Designing an antibody Fv against cystatin-B

A proline at the start of a helix sits in the middle of this site on cystatin-B from Clupeocephala, with a loop just before it and a strand alongside. All structures and changes in binding described here are computed predictions, and none has been measured.

Target: MFYMWTESEQFGIMSMTGMSSELQDAIPEVQIICRKIRPHAEIQAGKNYYVFIAVKYKTQLVNGTNYFIKVHVGGDEYVHLRVYESLPHAGSKLELCGIQMSKTRFDPVEFF

Starting Fv: VH: QVQLQESGPGLVKPSETLSLTCTVSGYSITSGGSWNWIRQPFGKGLEWMGYIISNGRTRFNPSLKNRVTISRDTSKNQFSLKLSSVTAADTAVYYCARDKEPFSMEYWGQGTTVTVSS VL: DIQMTQSPSSLSASVGDRVTITCRASQDIYNLLNWYQQKPGKAPKLLIYYARLLHSGVPSRFSGSGSGTDYTFTISSLQPEDIATYFCQQVGPTGYTFGGGTKLEIK

The predicted pose of the binder on its target:
Amino acid sequence: MFYMWTESEQFGIMSMTGMSSELQDAIPEVQIICRKIRPHAEIQAGKNYYVFIAVKYKTQLVNGTNYFIKVHVGGDEYVHLRVYESLPHAGSKLELCGIQMSKTRFDPVEFF
Amino acid sequence: QVQLQESGPGLVKPSETLSLTCTVSGYSITSGGSWNWIRQPFGKGLEWMGYIISNGRTRFNPSLKNRVTISRDTSKNQFSLKLSSVTAADTAVYYCARDKEPFSMEYWGQGTTVTVSS
Amino acid sequence: DIQMTQSPSSLSASVGDRVTITCRASQDIYNLLNWYQQKPGKAPKLLIYYARLLHSGVPSRFSGSGSGTDYTFTISSLQPEDIATYFCQQVGPTGYTFGGGTKLEIK
Repeated sequence: MFYMWTESEQFGIMSMTGMSSELQDAIPEVQIICRKIRPHAEIQAGKNYYVFIAVKYKTQLVNGTNYFIKVHVGGDEYVHLRVYESLPHAGSKLELCGIQMSKTRFDPVEFF
Repeated sequence: QVQLQESGPGLVKPSETLSLTCTVSGYSITSGGSWNWIRQPFGKGLEWMGYIISNGRTRFNPSLKNRVTISRDTSKNQFSLKLSSVTAADTAVYYCARDKEPFSMEYWGQGTTVTVSS
Repeated sequence: DIQMTQSPSSLSASVGDRVTITCRASQDIYNLLNWYQQKPGKAPKLLIYYARLLHSGVPSRFSGSGSGTDYTFTISSLQPEDIATYFCQQVGPTGYTFGGGTKLEIK
């Protein structure tokens, strides 16, 4: 995705393309997304992760949903994913749009 | 260390509302996790009743949906259960529990027995 | 709503035996399955999460396996302190479901 977002587009100041959520604890729906997208993330990262467990996420409504997910991958290592889910009438298809590697538990989940 | 403790009346009359509170210490209920109510009739299995998550969103067991409400008081670091229109079938031990990543109930209260009887 | 079928409902075994308990879900639950131990008069204790990961402080004789709809909990060598009721639990978008429980006794 081309970067059109900044930190100034936080809650209360909606993006030009849709609504954004606050940081949330992962819920089972998000873990299912992570399990489905895991093979794509491992290929793109060039790694086989030990675990792949969602911990935090944000959403952004954009003719579908962008998910920005902090994922625990083993030890003190995290990755942040951007995953797009299309609308139900378009099949609710998932696409891995980006991965940020080498994150820590303290790195904030940002839009990217 | 996170600790959870249930409190409320041990006896409730039929048709009335059961009301329980879980007091949480050692962790803020707004900082993370989901805050659950589970019950267990004597000699029977566990039944998840619902949760409230750190941002205030709730989800309830569909079999109880019309009767259950879960709320919180963040200033007291408490979350509460209300179960309306109780019958003898609602007699059980009631637990509060916290789950977080990876969606597992790591911390439980000790449980409180509620008897529904006239 | 996801149904969880846990079997057996009760089990009697000797110290040192390998014990196996199963849970079957009515649909794929994506390894979102936990195992708990409950002793009489006590709250459940978490043993296994995400189908196969050992909770902190849990002895290595406990393990979990499975995927999709079929999950297995194993005690490799039964100890006297393992007398308890064991429950599986699925967690998912529509809510949480516990299995019916397995009461484990020592012969």

Numbering is sequential along each chain and follows no antibody scheme, which makes that proline target Pro28. Each design is made from, and compared with, the best design so far.

Design 1. Light-chain Tyr30 in CDR-L1 lies against Ile32, Arg35 and Lys36 of the target helix, while light-chain Gly92 in CDR-L3 grazes target Pro28. What does Tyr30→Gln/Gly92→Arg do? Result: Computed binding goes down sharply. Neither new side chain can be placed reliably. Losing the ring and crowding the proline are both plausible causes, and this pair cannot separate them.

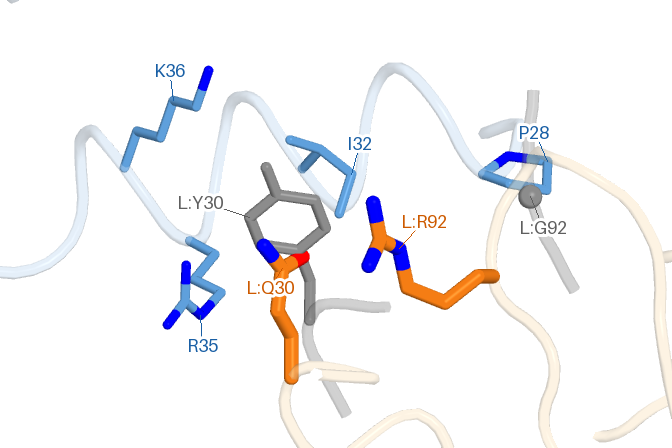
Light-chain Tyr30→Gln/Gly92→Arg, with old side chains gray, new ones orange, and target Pro28, Ile32, Arg35 and Lys36 blue. In every panel, a dashed line is a polar contact in that particular model; some don't hold up in repeat predictions, and the text doesn't count them.

Design 2. What happens with light-chain Gly92→Leu alone, which puts a hydrophobic side chain where glycine just reaches target Pro28? Result: There is a large predicted loss, and the binding geometry becomes uncertain. The position may have little room, or the loop may need a backbone shape that glycine adopts easily.

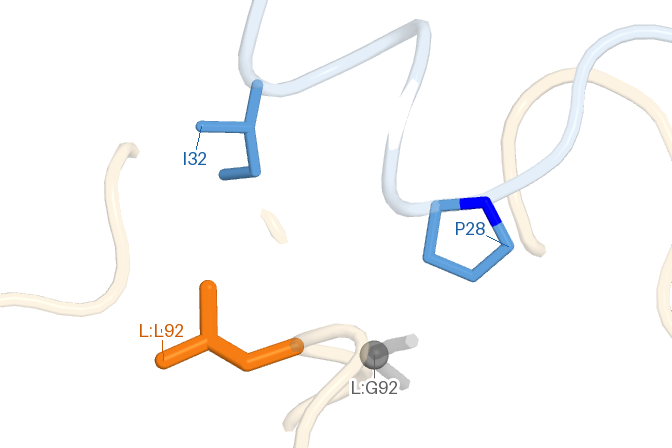
Light-chain Gly92→Leu beside target Pro28 and Ile32.

Design 3. In CDR-L1, light-chain Asn31 brushes target Arg35, and light-chain Leu32 rests on target Gln31 and Ile32. How does Asn31→Asp/Leu32→Phe fare? Result: Predicted affinity decreases greatly, with no dependable picture of the new contacts. An acid near arginine looks reasonable, which casts suspicion on the bulkier phenylalanine, but neither swap is tested alone.

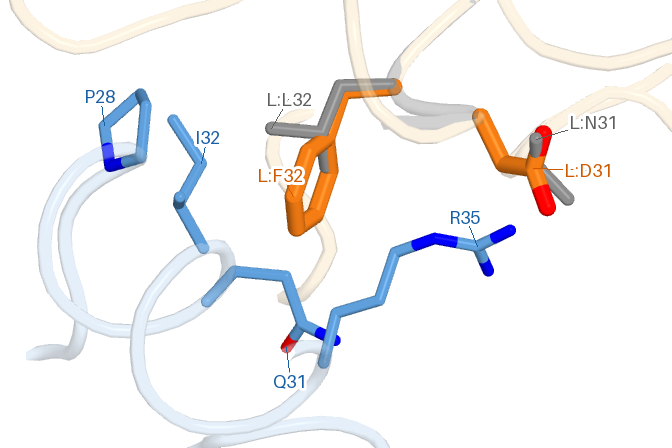
Light-chain Asn31→Asp/Leu32→Phe laid onto the earlier pose, with target Pro28, Gln31, Ile32 and Arg35.

Design 4. Light-chain Tyr50 in CDR-L2 covers Ile53 on the target strand, and light-chain Gly92 skims target Pro28. What follows from Tyr50→Ser/Gly92→Gln? Result: The predicted effect is negative, and the arrangement of the complex is unclear. Serine probably gives up hydrophobic contact, while glutamine may crowd the glycine's place. The contacts do not explain why this loss is milder than the others involving Gly92.

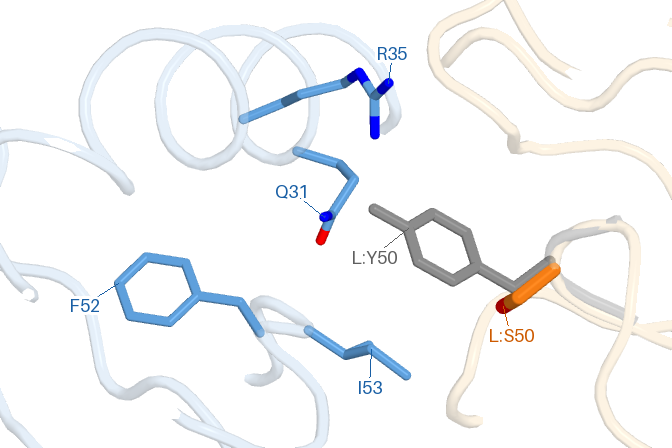
Light-chain Tyr50→Ser laid onto the earlier pose, with target Gln31, Arg35, Phe52 and Ile53.

Design 5. Heavy-chain Phe103 in CDR-H3 nestles against target Ala26, Ile27, Pro28 and Gln31, where loop meets helix. What is the effect of Phe103→Leu? Result: The swap is predicted to be very damaging, and leucine's contacts cannot be assigned. Both residues are hydrophobic, so shape probably matters: a short, branched side chain may not lie against the proline as a longer, flat one can.

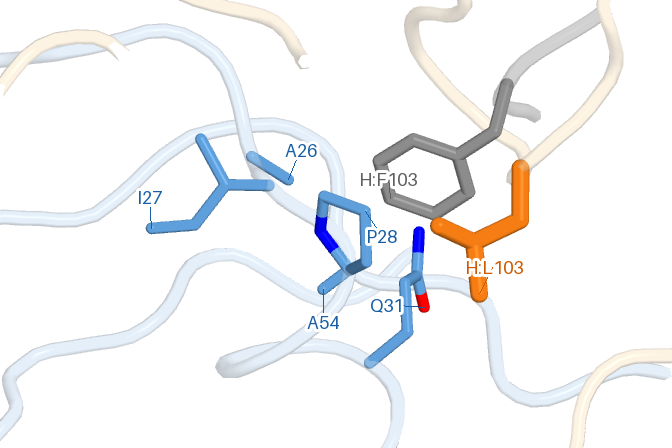
Heavy-chain Phe103→Leu among target Ala26, Ile27, Pro28, Gln31 and Ala54.

Design 6. Light-chain Val91 in CDR-L3 makes only marginal contact with target Pro28. What does the much larger side chain of Val91→Trp bring? Result: Computed binding goes down steeply, and no trustworthy bound structure emerges. As at neighbouring Gly92, space near the proline seems limited, and an indole ring may push the partners apart.

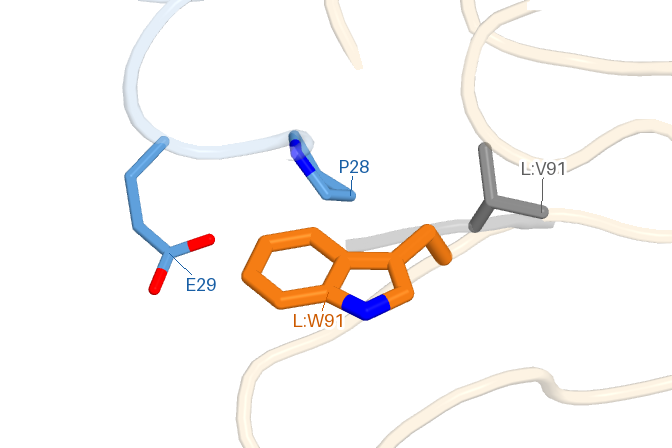
Light-chain Val91→Trp laid onto the earlier pose, near target Pro28 and Glu29.

Design 7. Light-chain Tyr30 spans target Ile32, Arg35 and Lys36. How does the single swap Tyr30→Asn compare? Result: Predicted affinity decreases, and where the asparagine sits is uncertain. Arginine and lysine have long hydrocarbon stems that, together with isoleucine, offer a ring a broad surface. A small amide probably cannot cover it, which may also apply to glutamine in design 1.

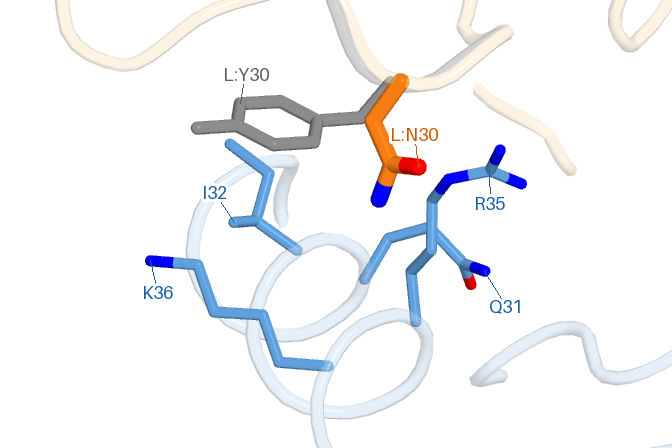
Light-chain Tyr30→Asn laid onto the earlier pose, with target Gln31, Ile32, Arg35 and Lys36.

Design 8. Heavy-chain Pro102 in CDR-H3 leans on target Ile53. What comes of Pro102→Trp? Result: The predicted effect is strongly negative, leaving the new contacts unresolved. Proline is compact and restricts the backbone, so tryptophan may both overfill the space and change the shape of the loop.

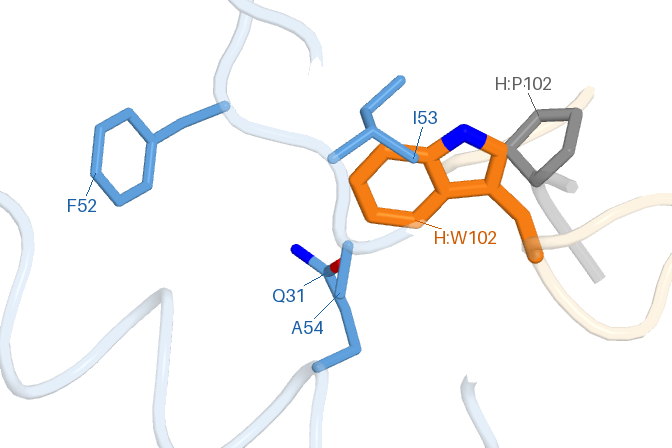
Heavy-chain Pro102→Trp laid onto the earlier pose, with target Gln31, Phe52, Ile53 and Ala54.

Design 9. Light-chain Leu32 meets the target helix at Gln31 and Ile32. How does the interface respond to Leu32→Arg? Result: A large predicted loss follows, with no settled binding mode. Arginine probably brings too much length, and an unpaired charge, to a snug contact. A need for a modest aliphatic side chain would also fit design 3.

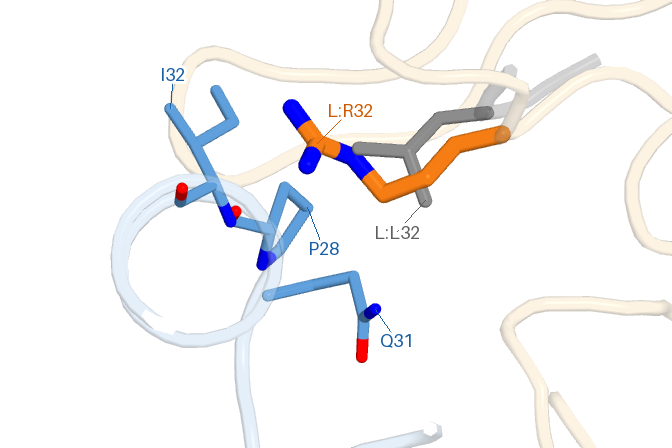
Light-chain Leu32→Arg laid onto the earlier pose, with target Pro28, Gln31 and Ile32.

Design 10. Heavy-chain Ser31 in CDR-H1 sits at the rim of the site, just within reach of target Lys56. What does Ser31→Arg do there? Result: Computed binding goes down, so the starting Fv remains the best design so far. The modelled complex is too uncertain to show contacts, but repulsion between two positive charges is a likely cause.

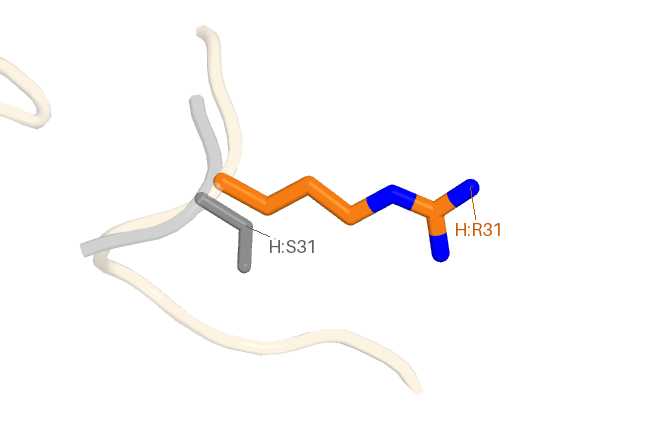
Heavy-chain Ser31→Arg, with no target residue close enough to be drawn.

Design 11. What about the opposite charge, heavy-chain Ser31→Asp, at the same glancing contact with target Lys56? Result: Predicted affinity increases, and the swap is carried forward. Aspartate still only grazes the lysine, with no salt bridge. Attraction across a distance would account for both this gain and the loss with arginine.

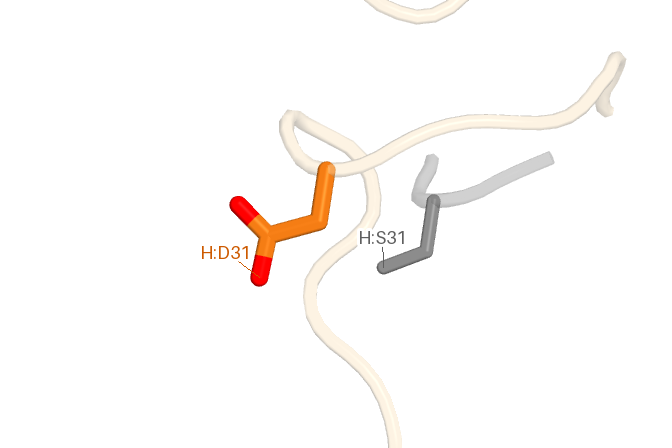
Heavy-chain Ser31→Asp, with no target residue near enough to appear.

Design 12. Heavy-chain Arg59 in CDR-H2 forms a salt bridge with target Glu29. How does Arg59→Lys, which keeps the charge, fare? Result: It is predicted to be highly damaging, and the lysine has no reliable placement. Charge alone is apparently insufficient. Arginine reaches farther and can hydrogen-bond to both carboxylate oxygens, a geometry this bridge may require.

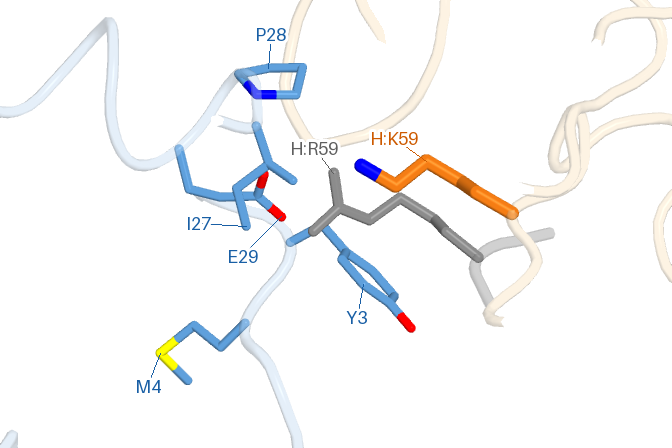
Heavy-chain Arg59→Lys with target Tyr3, Met4, Ile27, Pro28 and Glu29.

Design 13. Heavy-chain Phe103 contacts target Ala26, Ile27, Pro28 and Gln31. What happens with Phe103→Arg? Result: There is a predicted gain, and the swap joins heavy-chain Asp31 in the best design so far. Arginine lies against target Pro28, and nearby heavy-chain Glu101 gains contact with target Ala26. With its long stem and flat guanidinium group, arginine may supply the reach and shape that leucine lacks, while letting CDR-H3 settle differently.

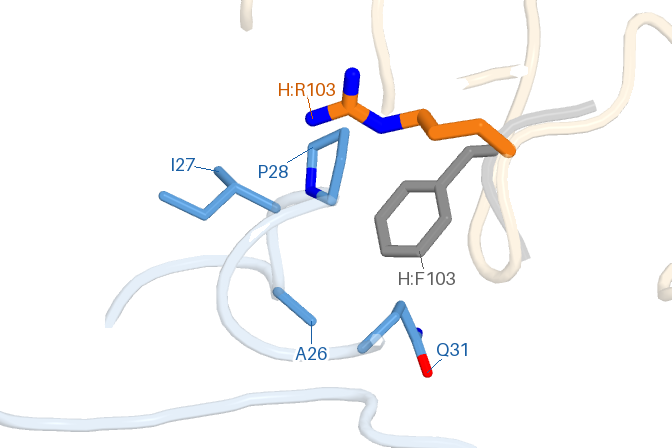
Heavy-chain Phe103→Arg with target Ala26, Ile27, Pro28 and Gln31.

Design 14. In CDR-L2, light-chain Arg52 hydrogen-bonds to the backbone of target Tyr50 and lies close to target Arg38, while light-chain His55 has no lasting target contact. What is the effect of Arg52→Asp/His55→Gln? Result: Computed binding goes up, and both swaps are kept. Neither new residue touches the target steadily, but light-chain Asn31 now rests against target Arg35 and hydrogen-bonds to it. Relief of the repulsion between arginines probably outweighs the lost backbone bond, although the pair does not show which swap is responsible.

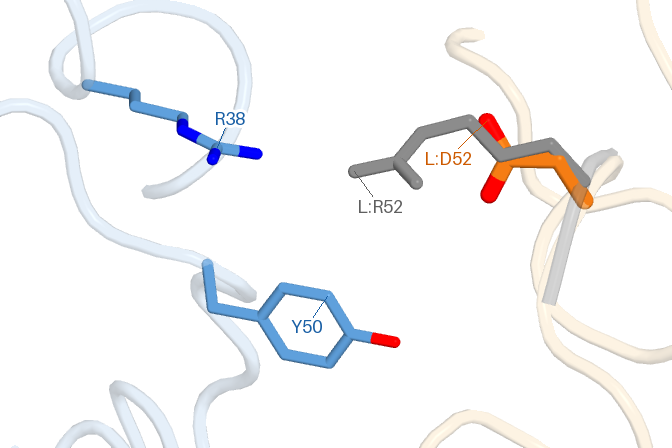
Light-chain Arg52→Asp with target Arg38 and Tyr50.

Design 15. In the best design so far, heavy-chain Arg103 lies on target Pro28 and also hydrogen-bonds to the backbone of target Ala26. What does Arg103→Lys do? Result: Predicted affinity decreases sharply, and the swap is dropped. Lysine's contacts cannot be read with confidence. Like leucine, it lacks the flat group shared by phenylalanine and arginine, and it may be unable to cover the proline while reaching the backbone.

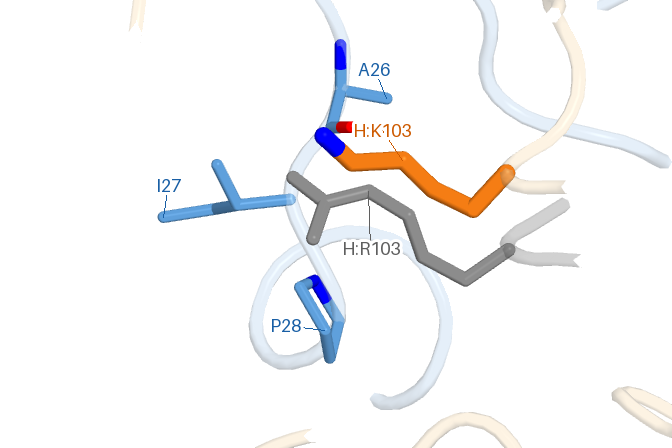
Heavy-chain Arg103→Lys with target Ala26, Ile27 and Pro28.

The best overall is design 14, which carries heavy-chain Ser31→Asp/Phe103→Arg and light-chain Arg52→Asp/His55→Gln. It shows a large predicted gain over the start, and its interface is modelled with confidence.

Final Fv: VH: QVQLQESGPGLVKPSETLSLTCTVSGYSITDGGSWNWIRQPFGKGLEWMGYIISNGRTRFNPSLKNRVTISRDTSKNQFSLKLSSVTAADTAVYYCARDKEPRSMEYWGQGTTVTVSS VL: DIQMTQSPSSLSASVGDRVTITCRASQDIYNLLNWYQQKPGKAPKLLIYYADLLQSGVPSRFSGSGSGTDYTFTISSLQPEDIATYFCQQVGPTGYTFGGGTKLEIK

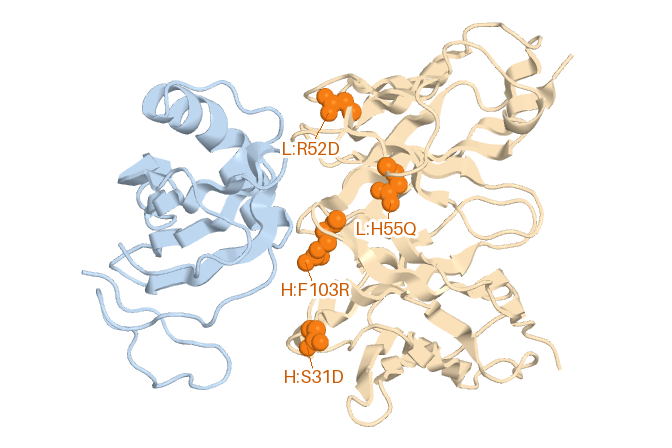
The whole final complex, with the target pale blue, the binder pale orange and the side chains that differ from the start as orange spheres.

What does this target want from a binder? Where its loop meets its helix, the predictions favor two heavy-chain arginines: Arg59 to pair with target Glu29, and Arg103 to cover target Pro28 and bond to the Ala26 backbone. Heavy-chain Glu101 adds contact with target Ala26 and a hydrogen bond to target Gln31.

Along the helix, they favor an aromatic ring at light-chain position 30 and a modest aliphatic side chain at light-chain position 32. Both join light-chain Pro93 around target Ile32, while light-chain Asn31 bonds to target Arg35. On the strand side, heavy-chain Pro102 and light-chain Tyr50 share target Ile53, and light-chain Leu53 meets target Val51.

At the rim, the predictions favor an acid at heavy-chain position 31, near target Lys56, and, less certainly, removing the positive charge near target Arg38. They argue against adding bulk at light-chain Val91, Gly92 and Leu32 or heavy-chain Pro102, against trading the contacting aromatic rings for smaller side chains, and against substituting lysine for either central arginine.